The target is a protein containing an Activator of Hsp90 ATPase homologue 1/2-like C-terminal domain. The site spans helical surfaces, parts of the strands and neighbouring loops, and the binder is a nanobody, numbered sequentially along its chain. All structures and outcomes here are computed, and none has been measured.

Target sequence: MKDVIIKERILNHPIDKVWNAITNAKEISTWFIEADFKAEKGYQYTFNASGGECSPIKGEVKRANPYTLVYSWIVTENPLETTVKWVLEEVEEGTKLYLEHSGISGYKGETAVEMFNSFNGGWDNCISGLTDYLKQMIHAG

Starting nanobody: QVQLQESGGGLVQAGGSLRLSCAVSGITFRINAGYWYRQAPGKQRELVAIIDIFGIFKYADSAKGRFTISRDNTKNTVYLQMDNLKPEDTAVYYCNARIAGVNYWGQGTQVTVSS

Folding the sequences together gives this model.
Amino acid sequence: MKDVIIKERILNHPIDKVWNAITNAKEISTWFIEADFKAEKGYQYTFNASGGECSPIKGEVKRANPYTLVYSWIVTENPLETTVKWVLEEVEEGTKLYLEHSGISGYKGETAVEMFNSFNGGWDNCISGLTDYLKQMIHAG
Amino acid sequence: QVQLQESGGGLVQAGGSLRLSCAVSGITFRINAGYWYRQAPGKQRELVAIIDIFGIFKYADSAKGRFTISRDNTKNTVYLQMDNLKPEDTAVYYCNARIAGVNYWGQGTQVTVSS
């Protein structure tokens, strides 16, 4: 049973630029999903598309110190606490990004397979969007 | 510059199907969320469906069970599959895309459902 999604990417950008992109609510809202978010342990965050008309994602920030970000991840339509972990590491080429989404097998059965596939595709989309965003921030300024 | 082009509208008999497409061009960021709205003559524009970057979606009550929103990020295109169409679905359908914090509108495509 698949429980964990892992994504890794080398980003040709400084670690603080990548960190700000994944922790700043205005930046997250630009490249990812409209966010009520603060990188503070205990913060109850919400990710919504355009005013909450989609089923929101909610959770709590568990850790947010450079350069590790951990938060719980609950899709309100199919609630179950899962965990998202971002780890950034400075490397010669820029920043190594590690993303882990775990606990997905808790959905059980066919639902777990469906949620895993949905999250897996969504995180691919997310990382591609982050990559594109960082590229455009450099060109804009 | 960002441009949205709707297509796939037209005249269809009640019970029929149409697939609307919204091709987004001129973008350097990904589509955060894609929307379909509609506006019937003399009525306010209303949200029909929304899909976000994770593929999480929501439908207006009038669309549930009959309409399906989807997206193809390799083509920067948002779709609305409309099945079991009814005369009350007659409207101009508008695509909206949220990109880098800004919402962009298409010009609309007419859908006419005859009885």

Each mutant is built on, and compared with, the best design so far, called the reference.

What does R30K + N32Q do in CDR1? Predicted affinity increases, and the mutant becomes the reference. Lys30 gives up arginine's salt bridge to target Asp132 but hydrogen-bonds to Ser128 and stays against Gly129. Asn32 only grazes target Phe32, whereas the longer Gln32 rests on it and hydrogen-bonds to the target backbone at Ser29 and Phe32. Either mutation could account for the gain.

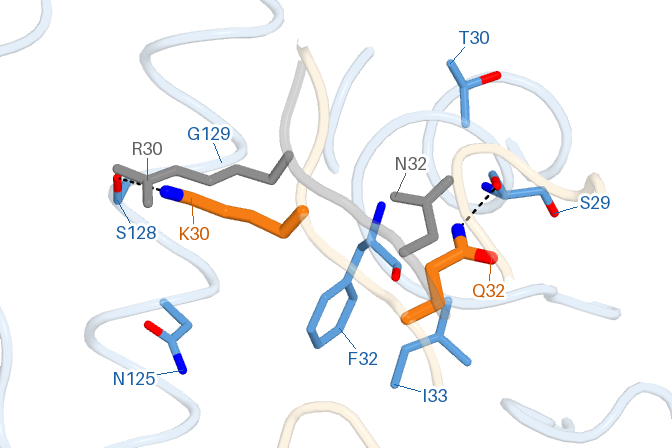
R30K + N32Q near target Ser29, Phe32 and Ser128, with old side chains gray, new ones orange and target residues blue. Only one of the repeated predictions is pictured each time, with dashes for its possible hydrogen bonds; only those that persist from model to model count as bonds in the text.

What about F54M + G101L, in CDR2 and CDR3? Predicted affinity increases, so both are kept. Met54 retains phenylalanine's contacts with target Phe32, Trp73, Phe119, Gly122 and Trp123, losing only Ile33. A flexible, nonpolar chain may fit this aromatic pocket more easily than a rigid ring. However, Leu101 also adds packing against target Ser29, which glycine hardly reaches.

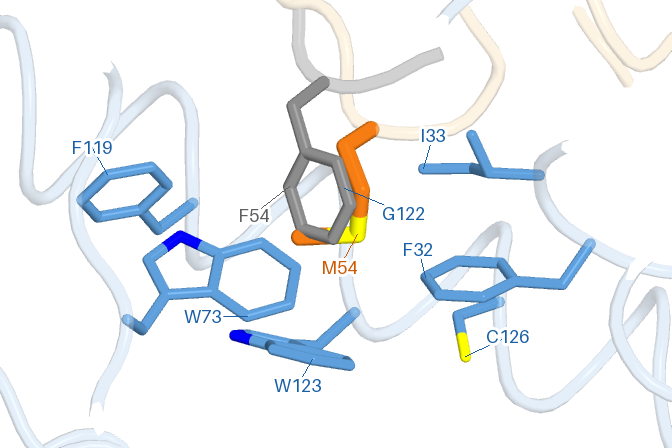
F54M among target Phe32, Trp73, Phe119 and Trp123.

How does T28Y + M54Y fare? Predicted affinity decreases sharply. Thr28 in CDR1 normally touches target Gln136 and Met54 occupies the pocket, but the mutant cannot be placed reliably. Burying tyrosine's hydroxyl may be costly, though there are no new contacts to confirm this.

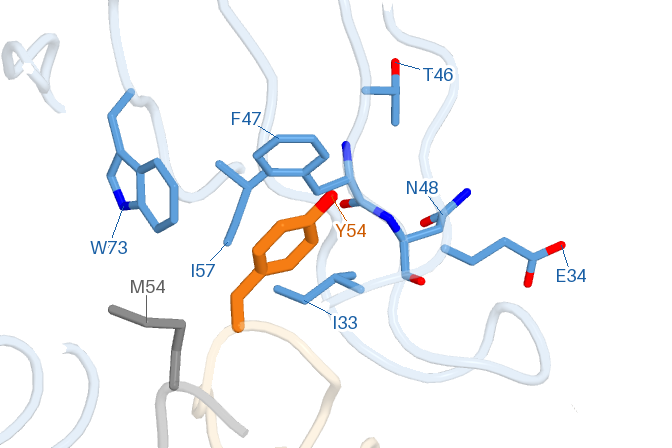
M54Y overlaid on the reference pose, near target Ile33, Ile57 and Trp73.

What follows from Y35S + N103D, in CDR1 and CDR3? Predicted affinity increases, giving a new reference. Ser35 loses tyrosine's packing and backbone hydrogen bond with target Ser50, and binder position 103 makes no lasting contact before or after. Binder Asp52 now meets target Ala49, but the contacts do not really explain the gain.

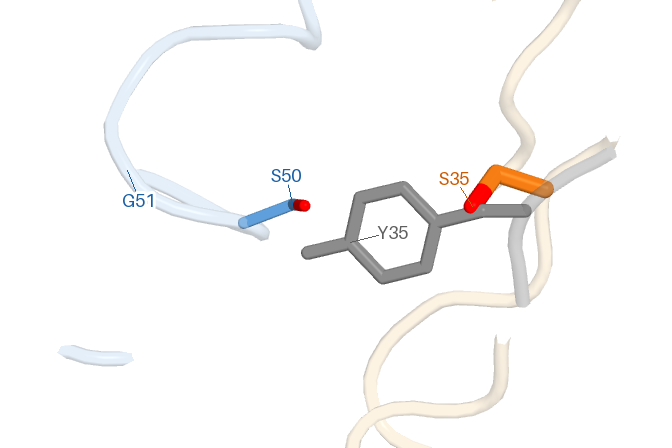
Y35S beside target Ser50 and Gly51.

Where does M54Q + A100N lead? To a large decrease in predicted affinity. Gln54 stays in the pocket but loses target Phe119, and its polar amide probably suits the aromatic lining poorly. CDR3 position 100 just brushes target Thr30 either way, while binder Gln32 and Leu101 lose their packing.

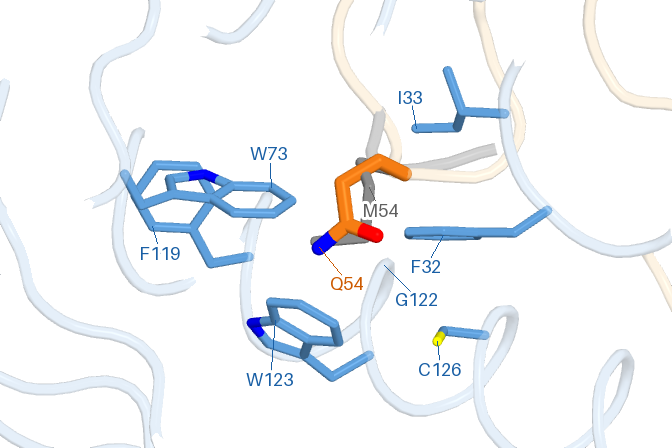
M54Q among target Phe32, Trp73, Phe119 and Trp123.

And A33F + M54T? Predicted affinity decreases steeply. Thr54 touches target Phe32, Ile33 and Trp73 but seems too short to reach Phe119, Gly122 and Trp123. In CDR1, Phe33 loses even alanine's faint contact with target Ala49 and Ser50.

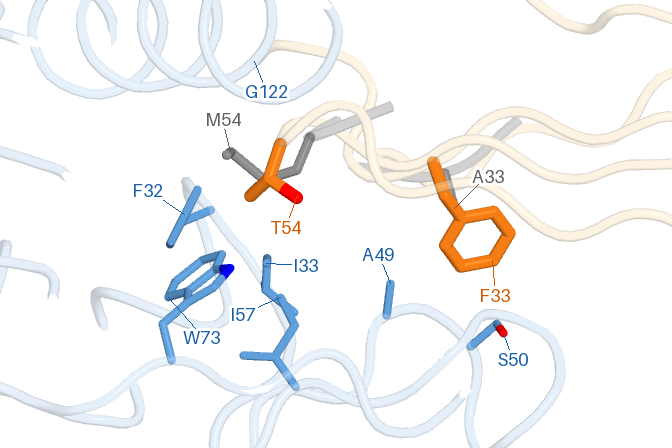
A33F + M54T near target Phe32, Ala49, Ser50 and Trp73.

What happens with M54Y + R98V? Predicted affinity decreases greatly, and no dependable pose emerges. Besides changing the pocket residue, this mutant removes CDR3 Arg98, which forms a salt bridge with target Glu34. Both Tyr54 mutants lack a clear pose, which casts suspicion on tyrosine without isolating it.

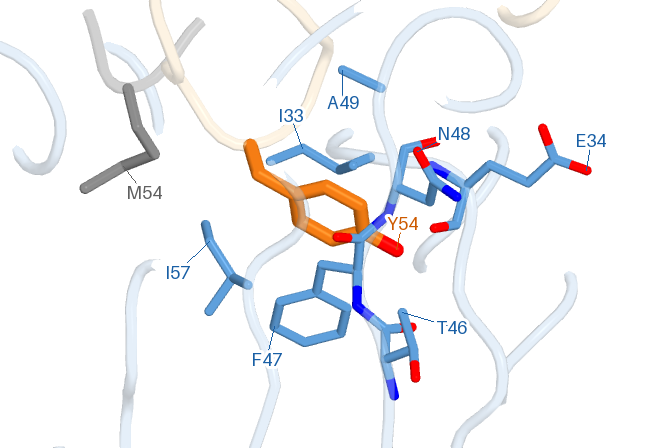
M54Y superimposed on the reference pose, near target Ile33, Glu34 and Phe47.

How does CDR1 respond to F29S + K30I? Predicted affinity decreases. Phe29 lies against target Thr30, Tyr133 and Gln136, whereas Ser29 offers only a hydrogen bond to Gln136. Ile30 touches target Asn125 and Gly129 but cannot replace lysine's hydrogen bond to Ser128 or its salt bridge to Asp132, which is present in this reference. Both losses may matter.

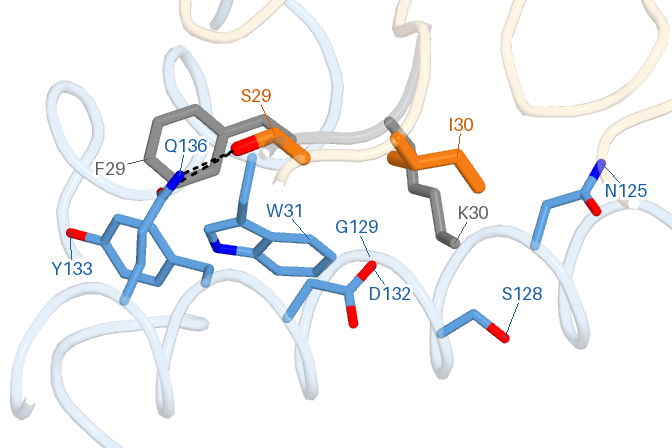
F29S + K30I near target Ser128, Asp132, Tyr133 and Gln136.

What does G55M do in CDR2? Predicted affinity increases, and the mutation is carried forward. Glycine scarcely touches target Ser118, while Met55 lies against Ser118 and Gly121 and makes a backbone hydrogen bond to Ser118. Those small residues probably leave room for a side chain along the helix.

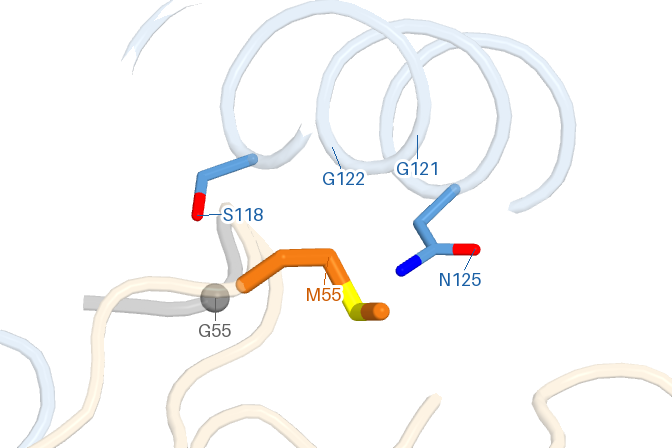
G55M beside target Ser118 and Gly121.

What if the same position then takes M55F? Predicted affinity decreases. The ring covers target Ser118, Gly121 and Gly122, but the hydrogen bond to Ser118 disappears, as does binder Ile53's packing against target Asn125. A rigid ring may unsettle the loop where methionine can bend.

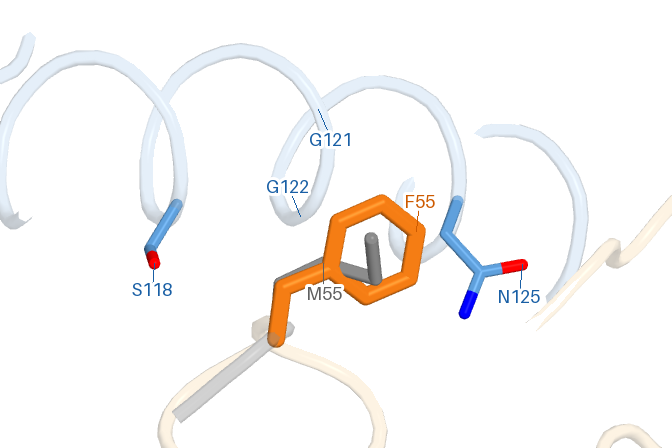
M55F beside target Ser118, Gly121 and Gly122.

What comes of D52R + R98T? A large decrease in predicted affinity. In CDR2, Arg52 trades aspartate's contact with target Ala49 for packing against Asn48 and Cys54 and hydrogen bonds to Asn48 and the Gly51 backbone. Meanwhile, Thr98 loses the salt bridge to target Glu34, and binder Ile53 loses its hold on target Asn125. These losses apparently outweigh the new bonds.

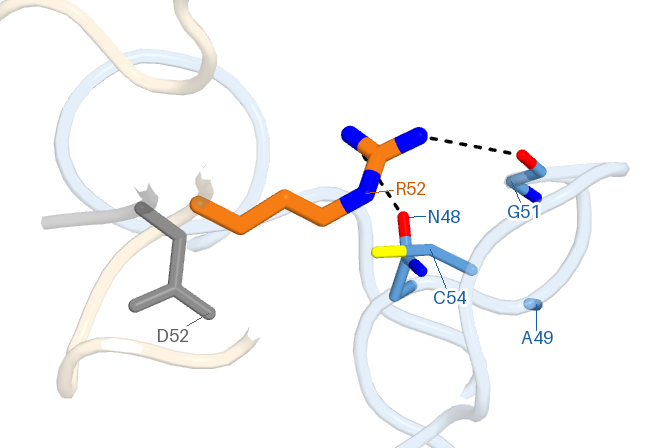
D52R near target Asn48, Ala49, Gly51 and Cys54.

How about T28N + K58E? Predicted affinity decreases. Asn28 keeps threonine's contact with target Gln136. In CDR2, Glu58 touches target Cys54 but turns a salt bridge with Glu77 into a meeting of like charges, the likelier cause.

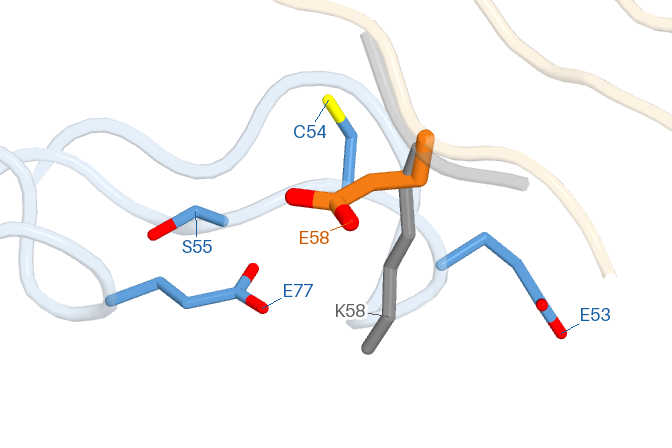
K58E near target Cys54 and Glu77.

What is the effect of F29Y + I50W? Predicted affinity is essentially unchanged, and the reference stays. Tyr29 preserves phenylalanine's contacts with target Thr30, Tyr133 and Gln136. In CDR2, Trp50 keeps target Cys54 but loses Glu53, so its bulk brings no evident benefit.

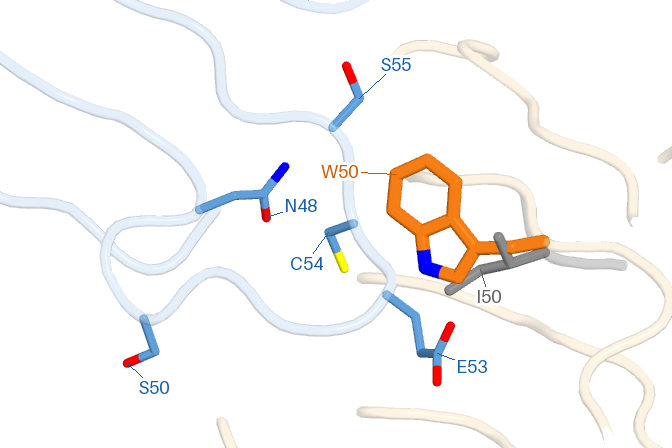
I50W near target Glu53 and Cys54.

What do we get from I53L + I56V in CDR2? Predicted affinity decreases. Leu53 holds on to target Phe32 and Asn125 but loses Ile33, while the smaller Val56 still meets Cys54, Ile57 and Val75. Shape and volume seem to matter even among similar hydrophobic residues.

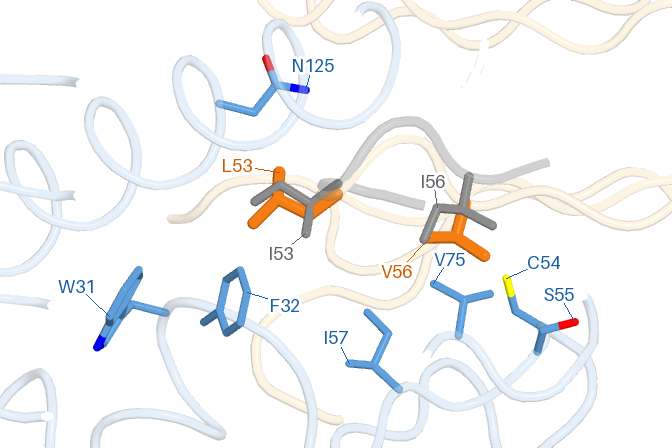
I53L + I56V near target Phe32, Ile57, Val75 and Asn125.

How does CDR3 take A100Y? Predicted affinity decreases. Tyrosine settles against target Thr30, which alanine only skims. However, binder Gln32 loses its hydrogen bond to the Thr30 backbone, and binder Phe29 and Leu101 lose target Gln136 and Ser29, respectively. The ring may displace its neighbours.

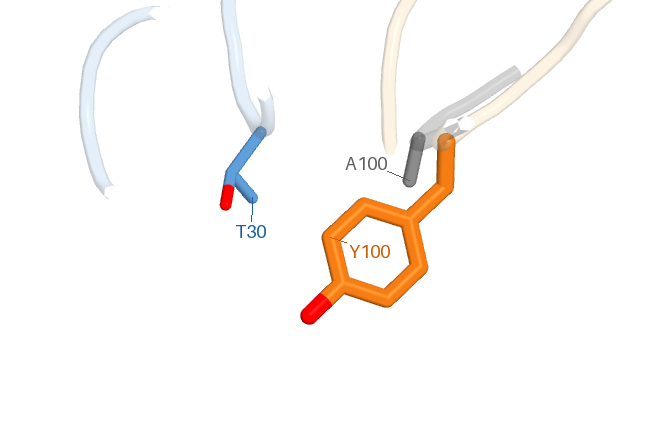
A100Y beside target Thr30.

And A33M, in CDR1? Predicted affinity stays about level, so the mutation is not kept. Methionine reaches target Cys54, where alanine only brushes Ala49, but binder Asp52 loses Ala49. The effects may cancel.

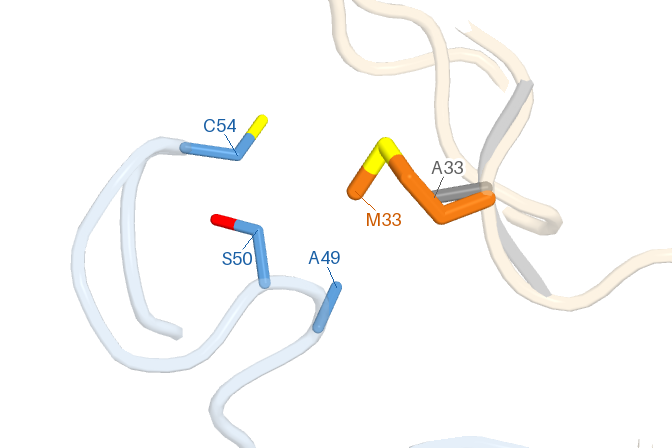
A33M near target Ala49, Ser50 and Cys54.

What does K30G + M55G bring? Predicted affinity decreases dramatically. Gly30 abandons target Ser128, Gly129 and Asp132, and Gly55 gives up the packing and hydrogen bond at Ser118. We already know that methionine is favored over glycine at binder position 55, and the size of this drop suggests that Lys30 contributes too.

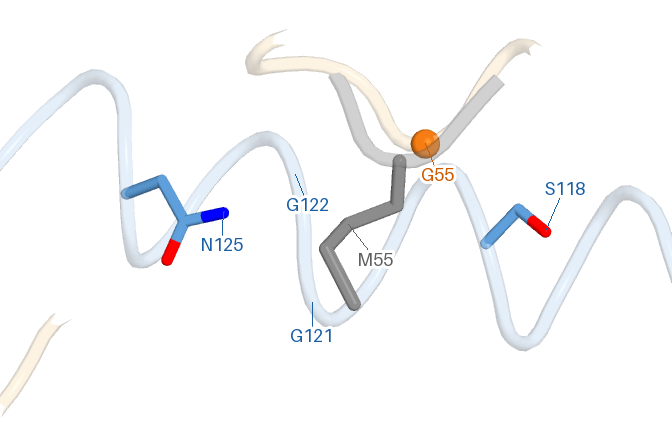
M55G beside target Ser118 and Gly121.

What about T28Y + M54L? Predicted affinity decreases sharply. Tyr28 still touches target Gln136, while Leu54 gains Ile33 but loses Phe119 and Trp123. Hydrophobicity alone may not suffice without methionine's reach, although T28Y could share the blame.

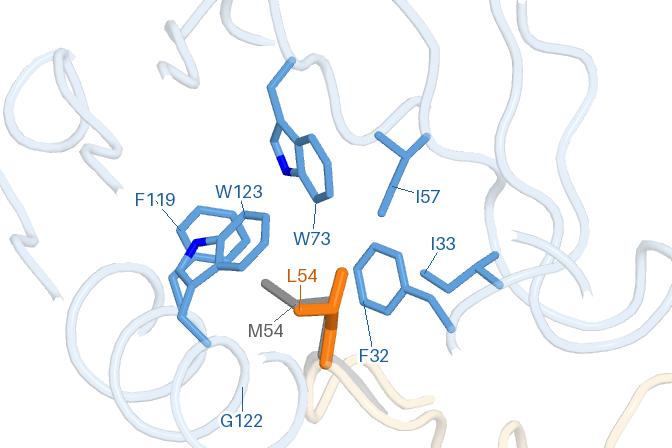
M54L among target Phe32, Ile33, Phe119 and Trp123.

The best design overall carries R30K + N32Q + Y35S + F54M + G55M + G101L + N103D. Its predicted affinity is far higher than the starting nanobody's, and its interface is modelled with confidence.

Final nanobody: QVQLQESGGGLVQAGGSLRLSCAVSGITFKIQAGSWYRQAPGKQRELVAIIDIMMIFKYADSAKGRFTISRDNTKNTVYLQMDNLKPEDTAVYYCNARIALVDYWGQGTQVTVSS

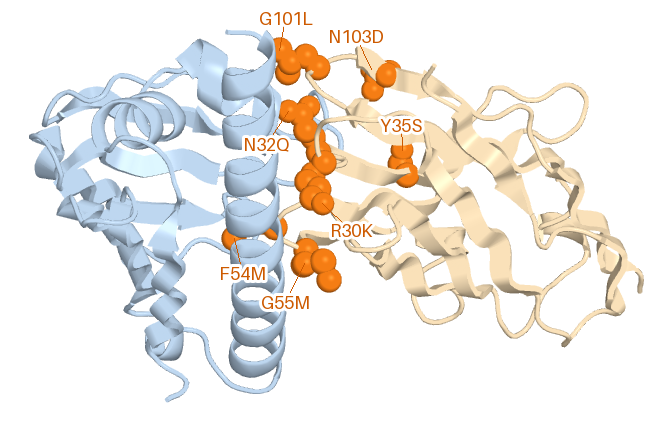
The final complex, with the target pale blue, the binder pale orange and side chains that differ from the start as orange spheres.

So what does this target want? The predictions favor a hydrophobic CDR2 centred on Met54, which reaches target Phe119 and Trp123 in the aromatic pocket, though that position is never varied alone. Beside it, they favor a flexible Met55 along the helix and isoleucines at binder positions 53 and 56.

Around this core, they favor positive charges, with binder Lys30, Lys58 and Arg98 facing target Asp132, Glu77 and Glu34, respectively. The favored designs also have an aromatic ring at binder position 29, Gln32 bonding to the target backbone, and Leu101 against target Ser29.

The predictions argue against polar or shorter replacements for Met54, glycine or phenylalanine at binder position 55, a negative charge at 58 and a bulky ring at 100.